Substitutions in a nanobody directed at a bacterial response regulatory domain

The target was a bacterial response regulatory domain-containing protein, possibly one domain of a longer chain: MAKVLLVESDEGTRYLYKVAITFQRIDVEEAENLGQAIELLKRDKYDLVLFDIMTEDFDNLNIFDELKKAKDGIPVVIVSDLKNSSAMKHASILGACDYLVKSENTIGDIIKRVRSIVDDKAKA

The starting binder was a nanobody (VHH): QVQLVETGGGLVQTGGSLRLSCKASGRSISNYIMGWFRQAPGKERDFVAKISPSGGLTTYADSVKGRFTISRDNASNMVYLLMNNLKPEDTAVYYCAARSYGFRPIERESTADYWGQGTQVTVSS

Backbone model:
Amino acid sequence: MAKVLLVESDEGTRYLYKVAITFQRIDVEEAENLGQAIELLKRDKYDLVLFDIMTEDFDNLNIFDELKKAKDGIPVVIVSDLKNSSAMKHASILGACDYLVKSENTIGDIIKRVRSIVDDKAKA
Amino acid sequence: QVQLVETGGGLVQTGGSLRLSCKASGRSISNYIMGWFRQAPGKERDFVAKISPSGGLTTYADSVKGRFTISRDNASNMVYLLMNNLKPEDTAVYYCAARSYGFRPIERESTADYWGQGTQVTVSS
């Protein structure tokens, strides 16, 4: 069964994502922040990281370098309220698989993207 | 297997425009990072543009920023490159490329999983 690492600081939003992911028969492990996510990546195997970024301060974060150090090659999908921002440009340069703006994507749309990616990985 | 076929190349005057198309078959490209590369005579294949699976992320080489636009239509399995204000330096064979997800810059040729056969673009003075 595919396993997703969900990184989301807001408890309510994290619960909604967890329920939606689990409904699609995908195992989910939760992290509240990057530090927890890195520790979990070191301990277990994941097929995808779904990262809900609530702030736009990417300039001071080594988020993708730290994720790469913990698990090279894992797909990272960014979800954010931010559109046409330095965050989007930074995510693209650092190699995020995709960036989904919340105003343009329902939870269903996001989870459909997640399921599609993990299904393709399983075929490989 | 993904097969990629480019069309829309041709001869155009400096300052002109062309739109390249890349038709994918064999599999849906909806989960692929798609890109365009080009190879001028006697040169290495260079990155032009890339677009994430949803279209939410686009990246361009500095030499084409503001002039070229990459887009995709996942429903029709198509990727496009709109090229405006063409210059003689843009003369090259243009290749469509597909890469599956992961932490890898698509800007390098070695990171693409599938390549098209290319379409010639020639910009005359």

The site centred on a target strand, Tyr99 to Val101, and the preceding loop residues Ala96, Cys97 and Asp98. Around them lay the target's Pro75 and Lys83, a helix bearing Met88, Ala91 and Ser92, and the largely helical stretch from Arg113 to Ala124. Numbering runs sequentially along each chain and follows no antibody scheme.

All structures were generated by a model, and their scores gave predicted effects on binding, with nothing measured. Each variant was made from the working design, the best-scoring binder up to that point.

1. Gly56Leu in CDR2 and Gly102Leu in CDR3 together scored above the start and formed the new working design. The starting nanobody could not be placed reliably on the target, but this variant could, with Leu56 resting against target Lys83 and Tyr99. Leu102 found no consistent partner. Replacing glycine adds nonpolar surface and restricts the backbone, so either substitution may have helped.

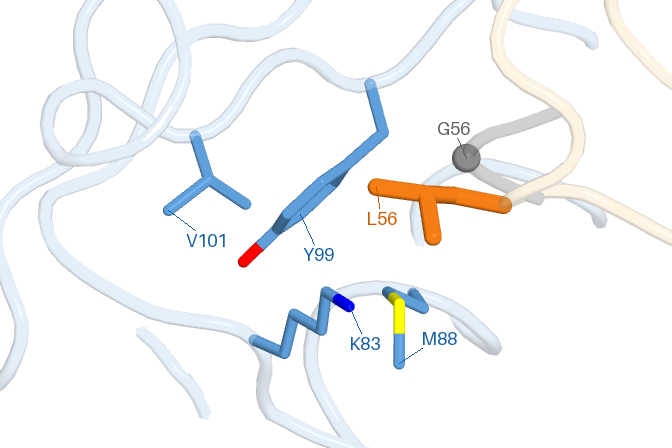
Gly56Leu is shown with the old residue in gray, the new side chain in orange, and target Lys83, Met88, Tyr99 and Val101 in blue. Each close-up shows one of several predicted models, with close polar atoms joined by dashes; the text follows the consensus of the predictions, so the two can differ.

2. Leu57Tyr, Thr58Gly and Phe103Tyr gave a large predicted loss. Binder Leu57 had nestled among target Met88, Ala91, Ala96, Asp98 and Tyr99, while Thr58 grazed target Ser92 and Phe103 lay on target Pro75. The variant had no dependable placement. Tyrosine may have been too bulky at position 57, though the other substitutions could also have been responsible.

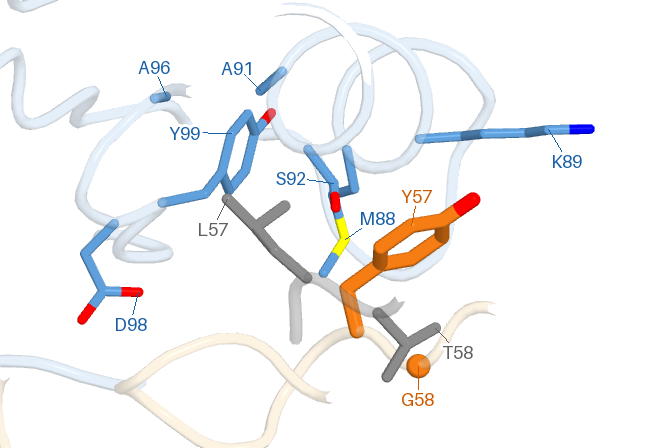
Leu57Tyr and Thr58Gly appear beside target Met88, Ala91, Ser92 and Tyr99.

3. The variant with Pro53Gly, Leu56Ile and Phe103Trp scored far below the working design. The old residues had met target Asp98, the Lys83 and Tyr99 pair, and Pro75, respectively, and no reliable pose remained. Trading rigid proline for glycine could have loosened CDR2, and the other two changes altered side-chain shape at existing contacts.

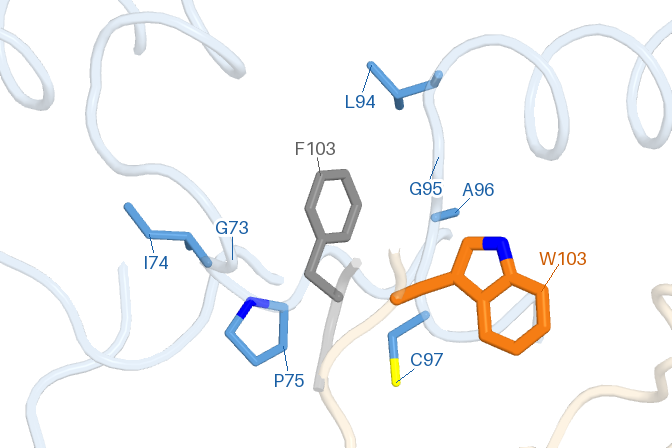
Phe103Trp is drawn with target Gly73, Pro75 and Cys97.

4. Leu56Asn, Thr58Ile and Arg99Ala produced a predicted gain and were carried forward. Where leucine had leaned on target Lys83 and Tyr99, Asn56 touched target Met88 and hydrogen-bonded to the backbone of target Tyr99. A small amide plausibly suited this exposed strand backbone. Neither Ile58 nor Ala99 made lasting contact, but binder Ile33 now reached target Cys97, and binder Tyr101 reached target Pro75. The credit could not be divided among the three.

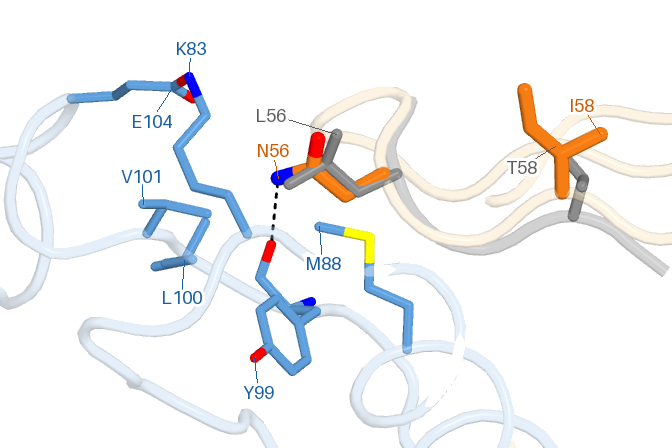
Leu56Asn and Thr58Ile are shown near target Lys83, Met88 and Tyr99.

5. With Tyr32His, Ser100Arg and Ile106Leu, the binder scored far above the working design and replaced it. None of these positions touched the target consistently before or after, so the effect was presumably indirect, perhaps through loop shape. The pose shifted, bringing binder Pro53, Leu102 and Phe103 against target Arg113, Ile117 and Asp120, respectively. Binder Arg27 no longer sat near target Lys123, which may have relieved repulsion between positive charges. The two contacts just gained by binder Ile33 and Tyr101 disappeared.

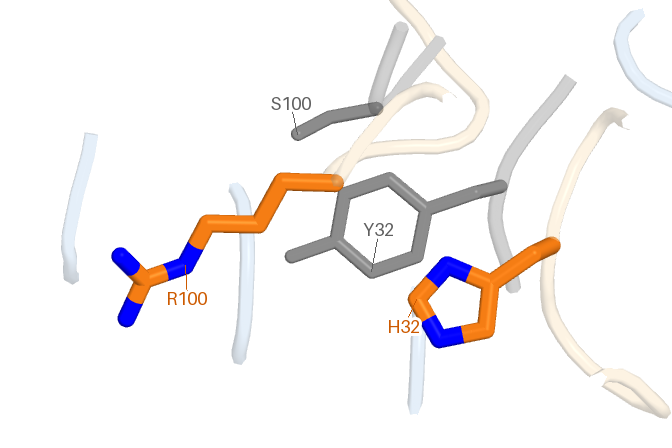
Tyr32His and Ser100Arg are shown with no target residue near enough to draw.

6. Asn31Ile, Ile33Ala and Pro105Asp led to a predicted loss. Asn31 had only brushed target Arg113, and isoleucine added equally faint contacts with target Ser116 and Asp120. Binder positions 33 and 105 had no regular partner in either design, so the contacts did little to explain the result.

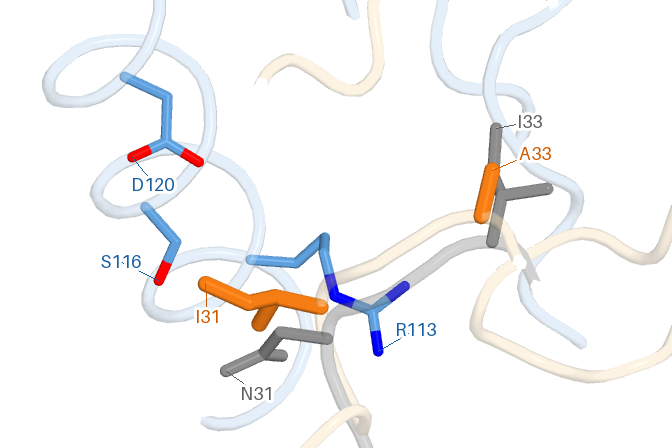
Asn31Ile and Ile33Ala appear with target Arg113, Ser116 and Asp120.

7. Asn31Ile and Pro105Asp, this time with Arg104Ser, scored far below the working design. Ile31 pressed against target Ser116 and Asp120, Ser104 lost arginine's light touch on target Ala124, and Asp105 again had no stable partner. Binder Pro53 left target Arg113, and binder Phe103 left target Asp120. The added CDR1 contact may have come at the expense of more useful ones.

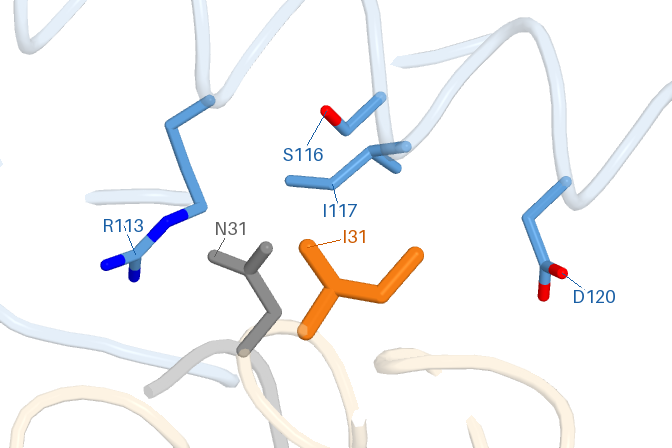
Asn31Ile is drawn beside target Arg113, Ser116, Ile117 and Asp120.

8. Combining Ser52Asn, Tyr101Arg and Leu102Ile caused a large predicted loss. Ser52 had hydrogen-bonded to target Asp98, Tyr101 had covered target Asp120 and Ala124, and Leu102 had sat among target Cys97, Arg113 and Ile117. With three interface residues altered at once, the model found no convincing pose, and no single cause could be identified.

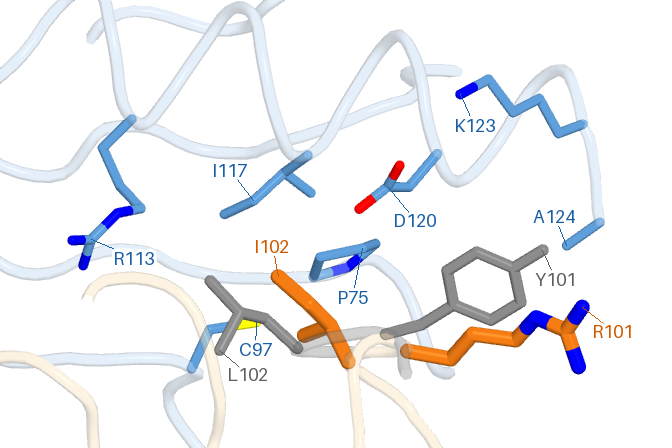
Leu102Ile and Tyr101Arg are overlaid on the earlier pose near target Cys97, Ile117 and Asp120.

9. Tyr101Glu, Leu102Glu and Phe103Ser put the score far below that of the working design. Phe103 had spanned target Pro75, Asp120, Lys121 and Ala124, whereas serine merely grazed target Gly73. Glu101 held no contact, and Glu102 only skimmed target Pro75 and Cys97. Binder Asn31 gained a hydrogen bond to target Ser116, but binder Asn56 stopped packing against target Tyr99. Stripping nonpolar surface from CDR3 probably hurt, as might adding negative charge near target Asp120.

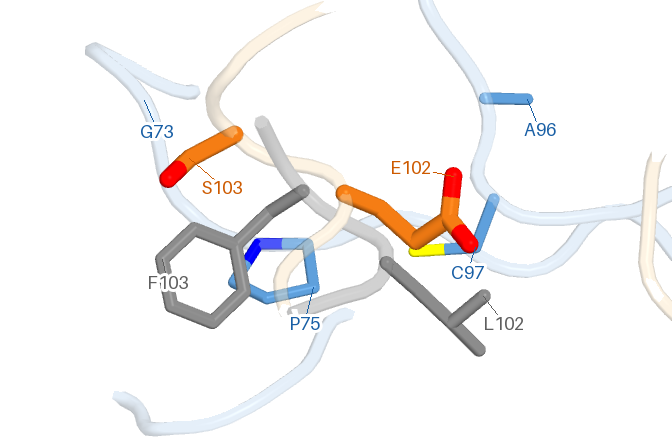
Phe103Ser and Leu102Glu appear near target Gly73, Pro75 and Cys97, with the old binder overlaid on the new pose.

10. For Asn31Asp with Tyr101Gly, the predicted loss was large. Asp31 formed a hydrogen bond to target Ser116, but Gly101 gave up the ring's contacts with target Asp120 and Ala124 and scarcely reached target Cys97. The unchanged binder Phe103 also came away from target Pro75, Asp120 and Lys121, suggesting that the tyrosine had helped position it.

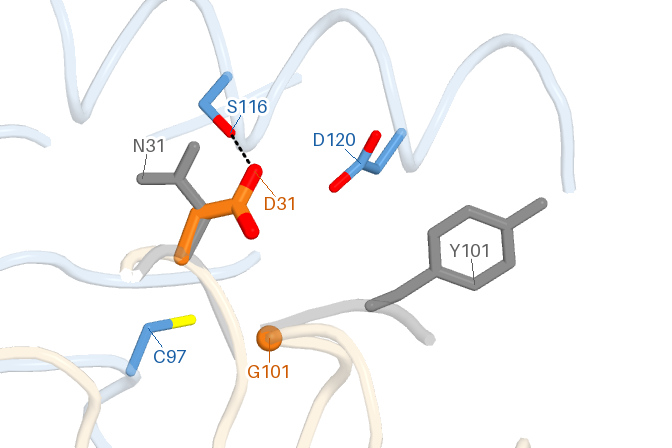
Tyr101Gly and Asn31Asp appear near target Cys97, Ser116 and Asp120, with the old binder overlaid on the new pose.

11. Pro53Asn, Asn56Trp and Tyr101Leu scored far below the working design. Pro53 had rested on target Asp98 and Arg113, Asn56 had bonded to the target strand, and Tyr101 had lain on target Asp120 and Ala124. The variant could not be placed with confidence. Tryptophan may have been too large to reproduce asparagine's bond, although its effect was not isolated.

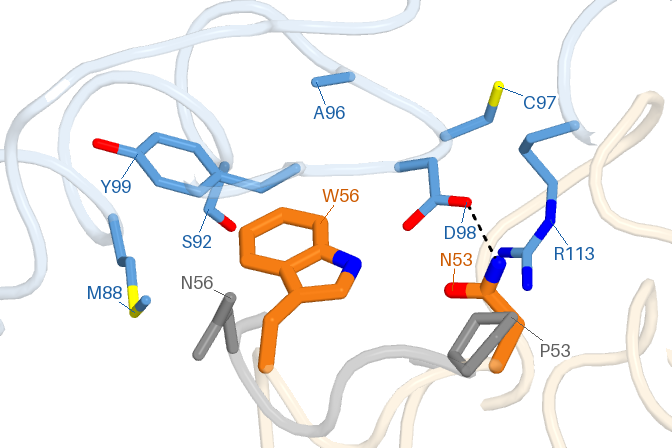
Asn56Trp and Pro53Asn are shown with target Met88, Asp98, Tyr99 and Arg113.

12. Pairing Asn56Phe with Phe103Glu brought a large predicted loss. Phe56 kept contact with target Met88 and Tyr99 and added target Val101, but its ring could not supply the hydrogen bond to the backbone. Glu103 exchanged all of phenylalanine's contacts for a slight one with target Gly73. As the pose moved, binder Pro53 lost target Arg113 and binder Tyr101 lost target Asp120. Extra nonpolar contact in CDR2 apparently could not compensate.

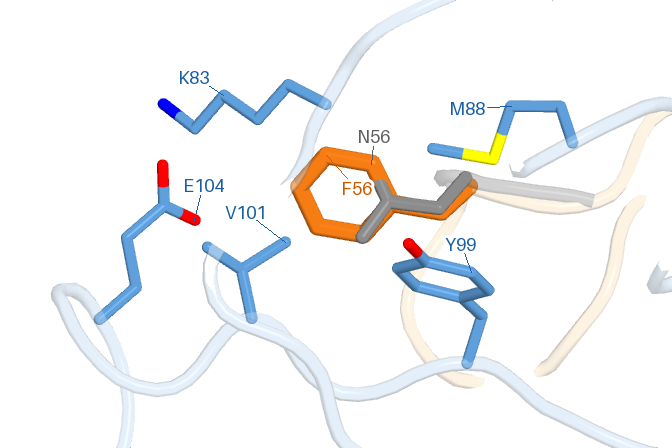
Asn56Phe is drawn with target Met88, Tyr99 and Val101.

13. The variant carrying Pro53Arg and Leu57Tyr scored far below the working design. It had no trustworthy pose, leaving only the old contacts as a guide. Arginine would have put a positive charge near target Arg113 as well as Asp98, and tyrosine may have crowded target Met88, Ala91 and Ser92. Both variants containing Leu57Tyr lacked a reliable pose.

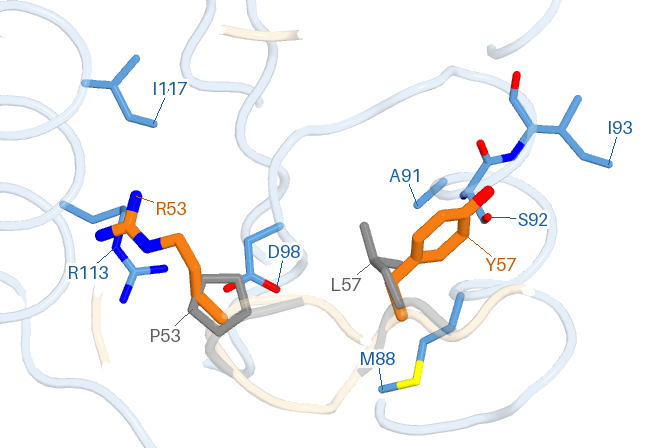
Leu57Tyr and Pro53Arg are overlaid on the earlier pose near target Met88, Ser92, Asp98 and Arg113.

14. Ser30Ile, Tyr101Phe and Phe103Arg resulted in a large predicted loss. The backbone hydrogen bond from Ser30 to target Arg113 gave way to a faint touch. Phe101 settled on target Val77, Cys97, Asp98 and Ile117, away from tyrosine's partners, while Arg103 lay against only target Gly73. Binder Leu102 swapped target Ile117 for Lys121, and binder Pro53 and Leu57 each lost a contact. Keeping a ring at position 101 was not enough to preserve the arrangement.

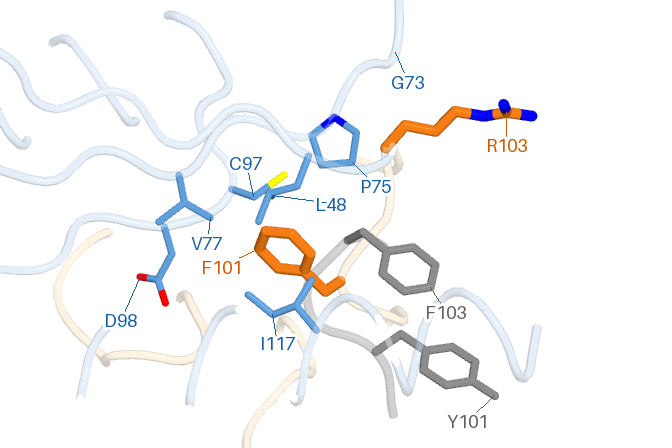
Tyr101Phe and Phe103Arg appear among target Gly73, Pro75, Val77, Cys97 and Ile117.

15. Together, Ser54Arg, Leu57Ile and Leu102Ile scored far below the working design. Ser54 had hydrogen-bonded to target Asp98 through both backbone and side chain, and also to the backbone of target Tyr99. No clear pose survived. A long arginine would probably fit that compact network poorly, and isoleucine's different branching may have disturbed both leucine sites.

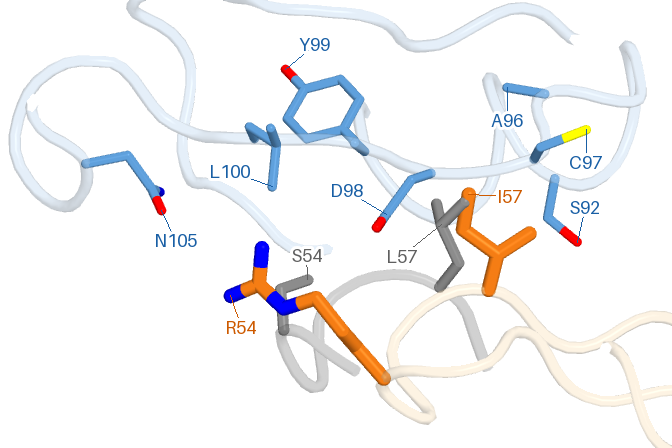
Leu57Ile and Ser54Arg are shown beside target Ser92, Ala96, Asp98 and Tyr99.

16. Asn31Val, Leu57Ile and Leu102Ser yielded a large predicted loss. Ile57 no longer reached target Met88 or Ala91, and Ser102 replaced leucine's packing with glancing contacts around target Pro75 and Cys97. In the shifted pose, binder Tyr101 moved from target Asp120 and Ala124 to Pro75. Val31 met target Ser116, Ile117 and Asp120, and binder Arg27 formed a salt bridge with that aspartate, but these additions seemingly did not offset the disrupted packing.

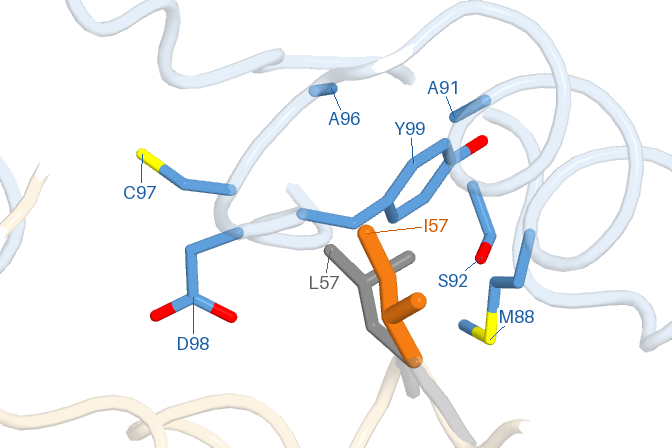
Leu57Ile is drawn among target Met88, Ala91, Ser92 and Tyr99.

The best design overall was variant 5, which scored far above the start and had a confidently predicted interface. It carried Tyr32His, Gly56Asn, Thr58Ile, Arg99Ala, Ser100Arg, Gly102Leu and Ile106Leu.

Its sequence was: QVQLVETGGGLVQTGGSLRLSCKASGRSISNHIMGWFRQAPGKERDFVAKISPSGNLITYADSVKGRFTISRDNASNMVYLLMNNLKPEDTAVYYCAAARYLFRPLERESTADYWGQGTQVTVSS

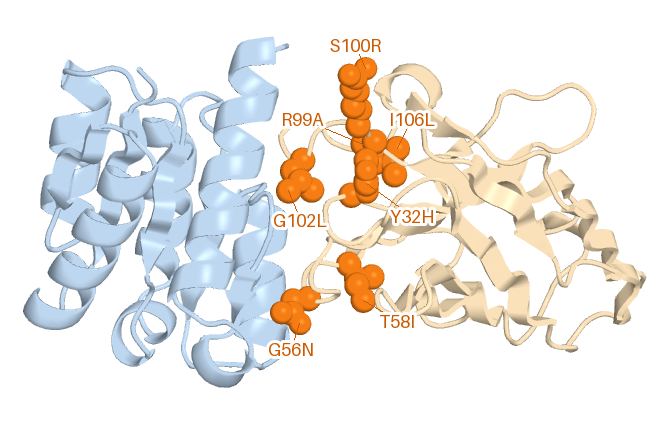
The final complex is shown with the target in pale blue, the binder in pale orange, and side chains that differ from the start as orange spheres.

The predictions favored a binder that held this target mainly through two loops. In CDR2, small polar side chains at Ser52, Ser54 and Asn56 hydrogen-bonded to target Asp98 or the backbone of target Tyr99. Beside them, binder Pro53 lay on target Asp98 and Arg113, and binder Leu57 fitted between the target's helix and strand. Hydrogen bonds from binder Thr59 to target Ser92, and from the backbone of binder Ser30 to target Arg113, flanked this patch. In CDR3, the preference was for a leucine between two aromatic rings, with Tyr101, Leu102 and Phe103 covering target Pro75, Cys97 and the C-terminal stretch.

The predictions disfavored variants with bulky replacements in CDR2, isoleucine in place of either interface leucine, or charged or very small residues at binder positions 101 to 103. New contacts at binder position 31 never made up for losses elsewhere, whereas one set of substitutions outside the contact surface gave a large predicted gain. Because every variant combined substitutions, these preferences for individual positions remain inferences.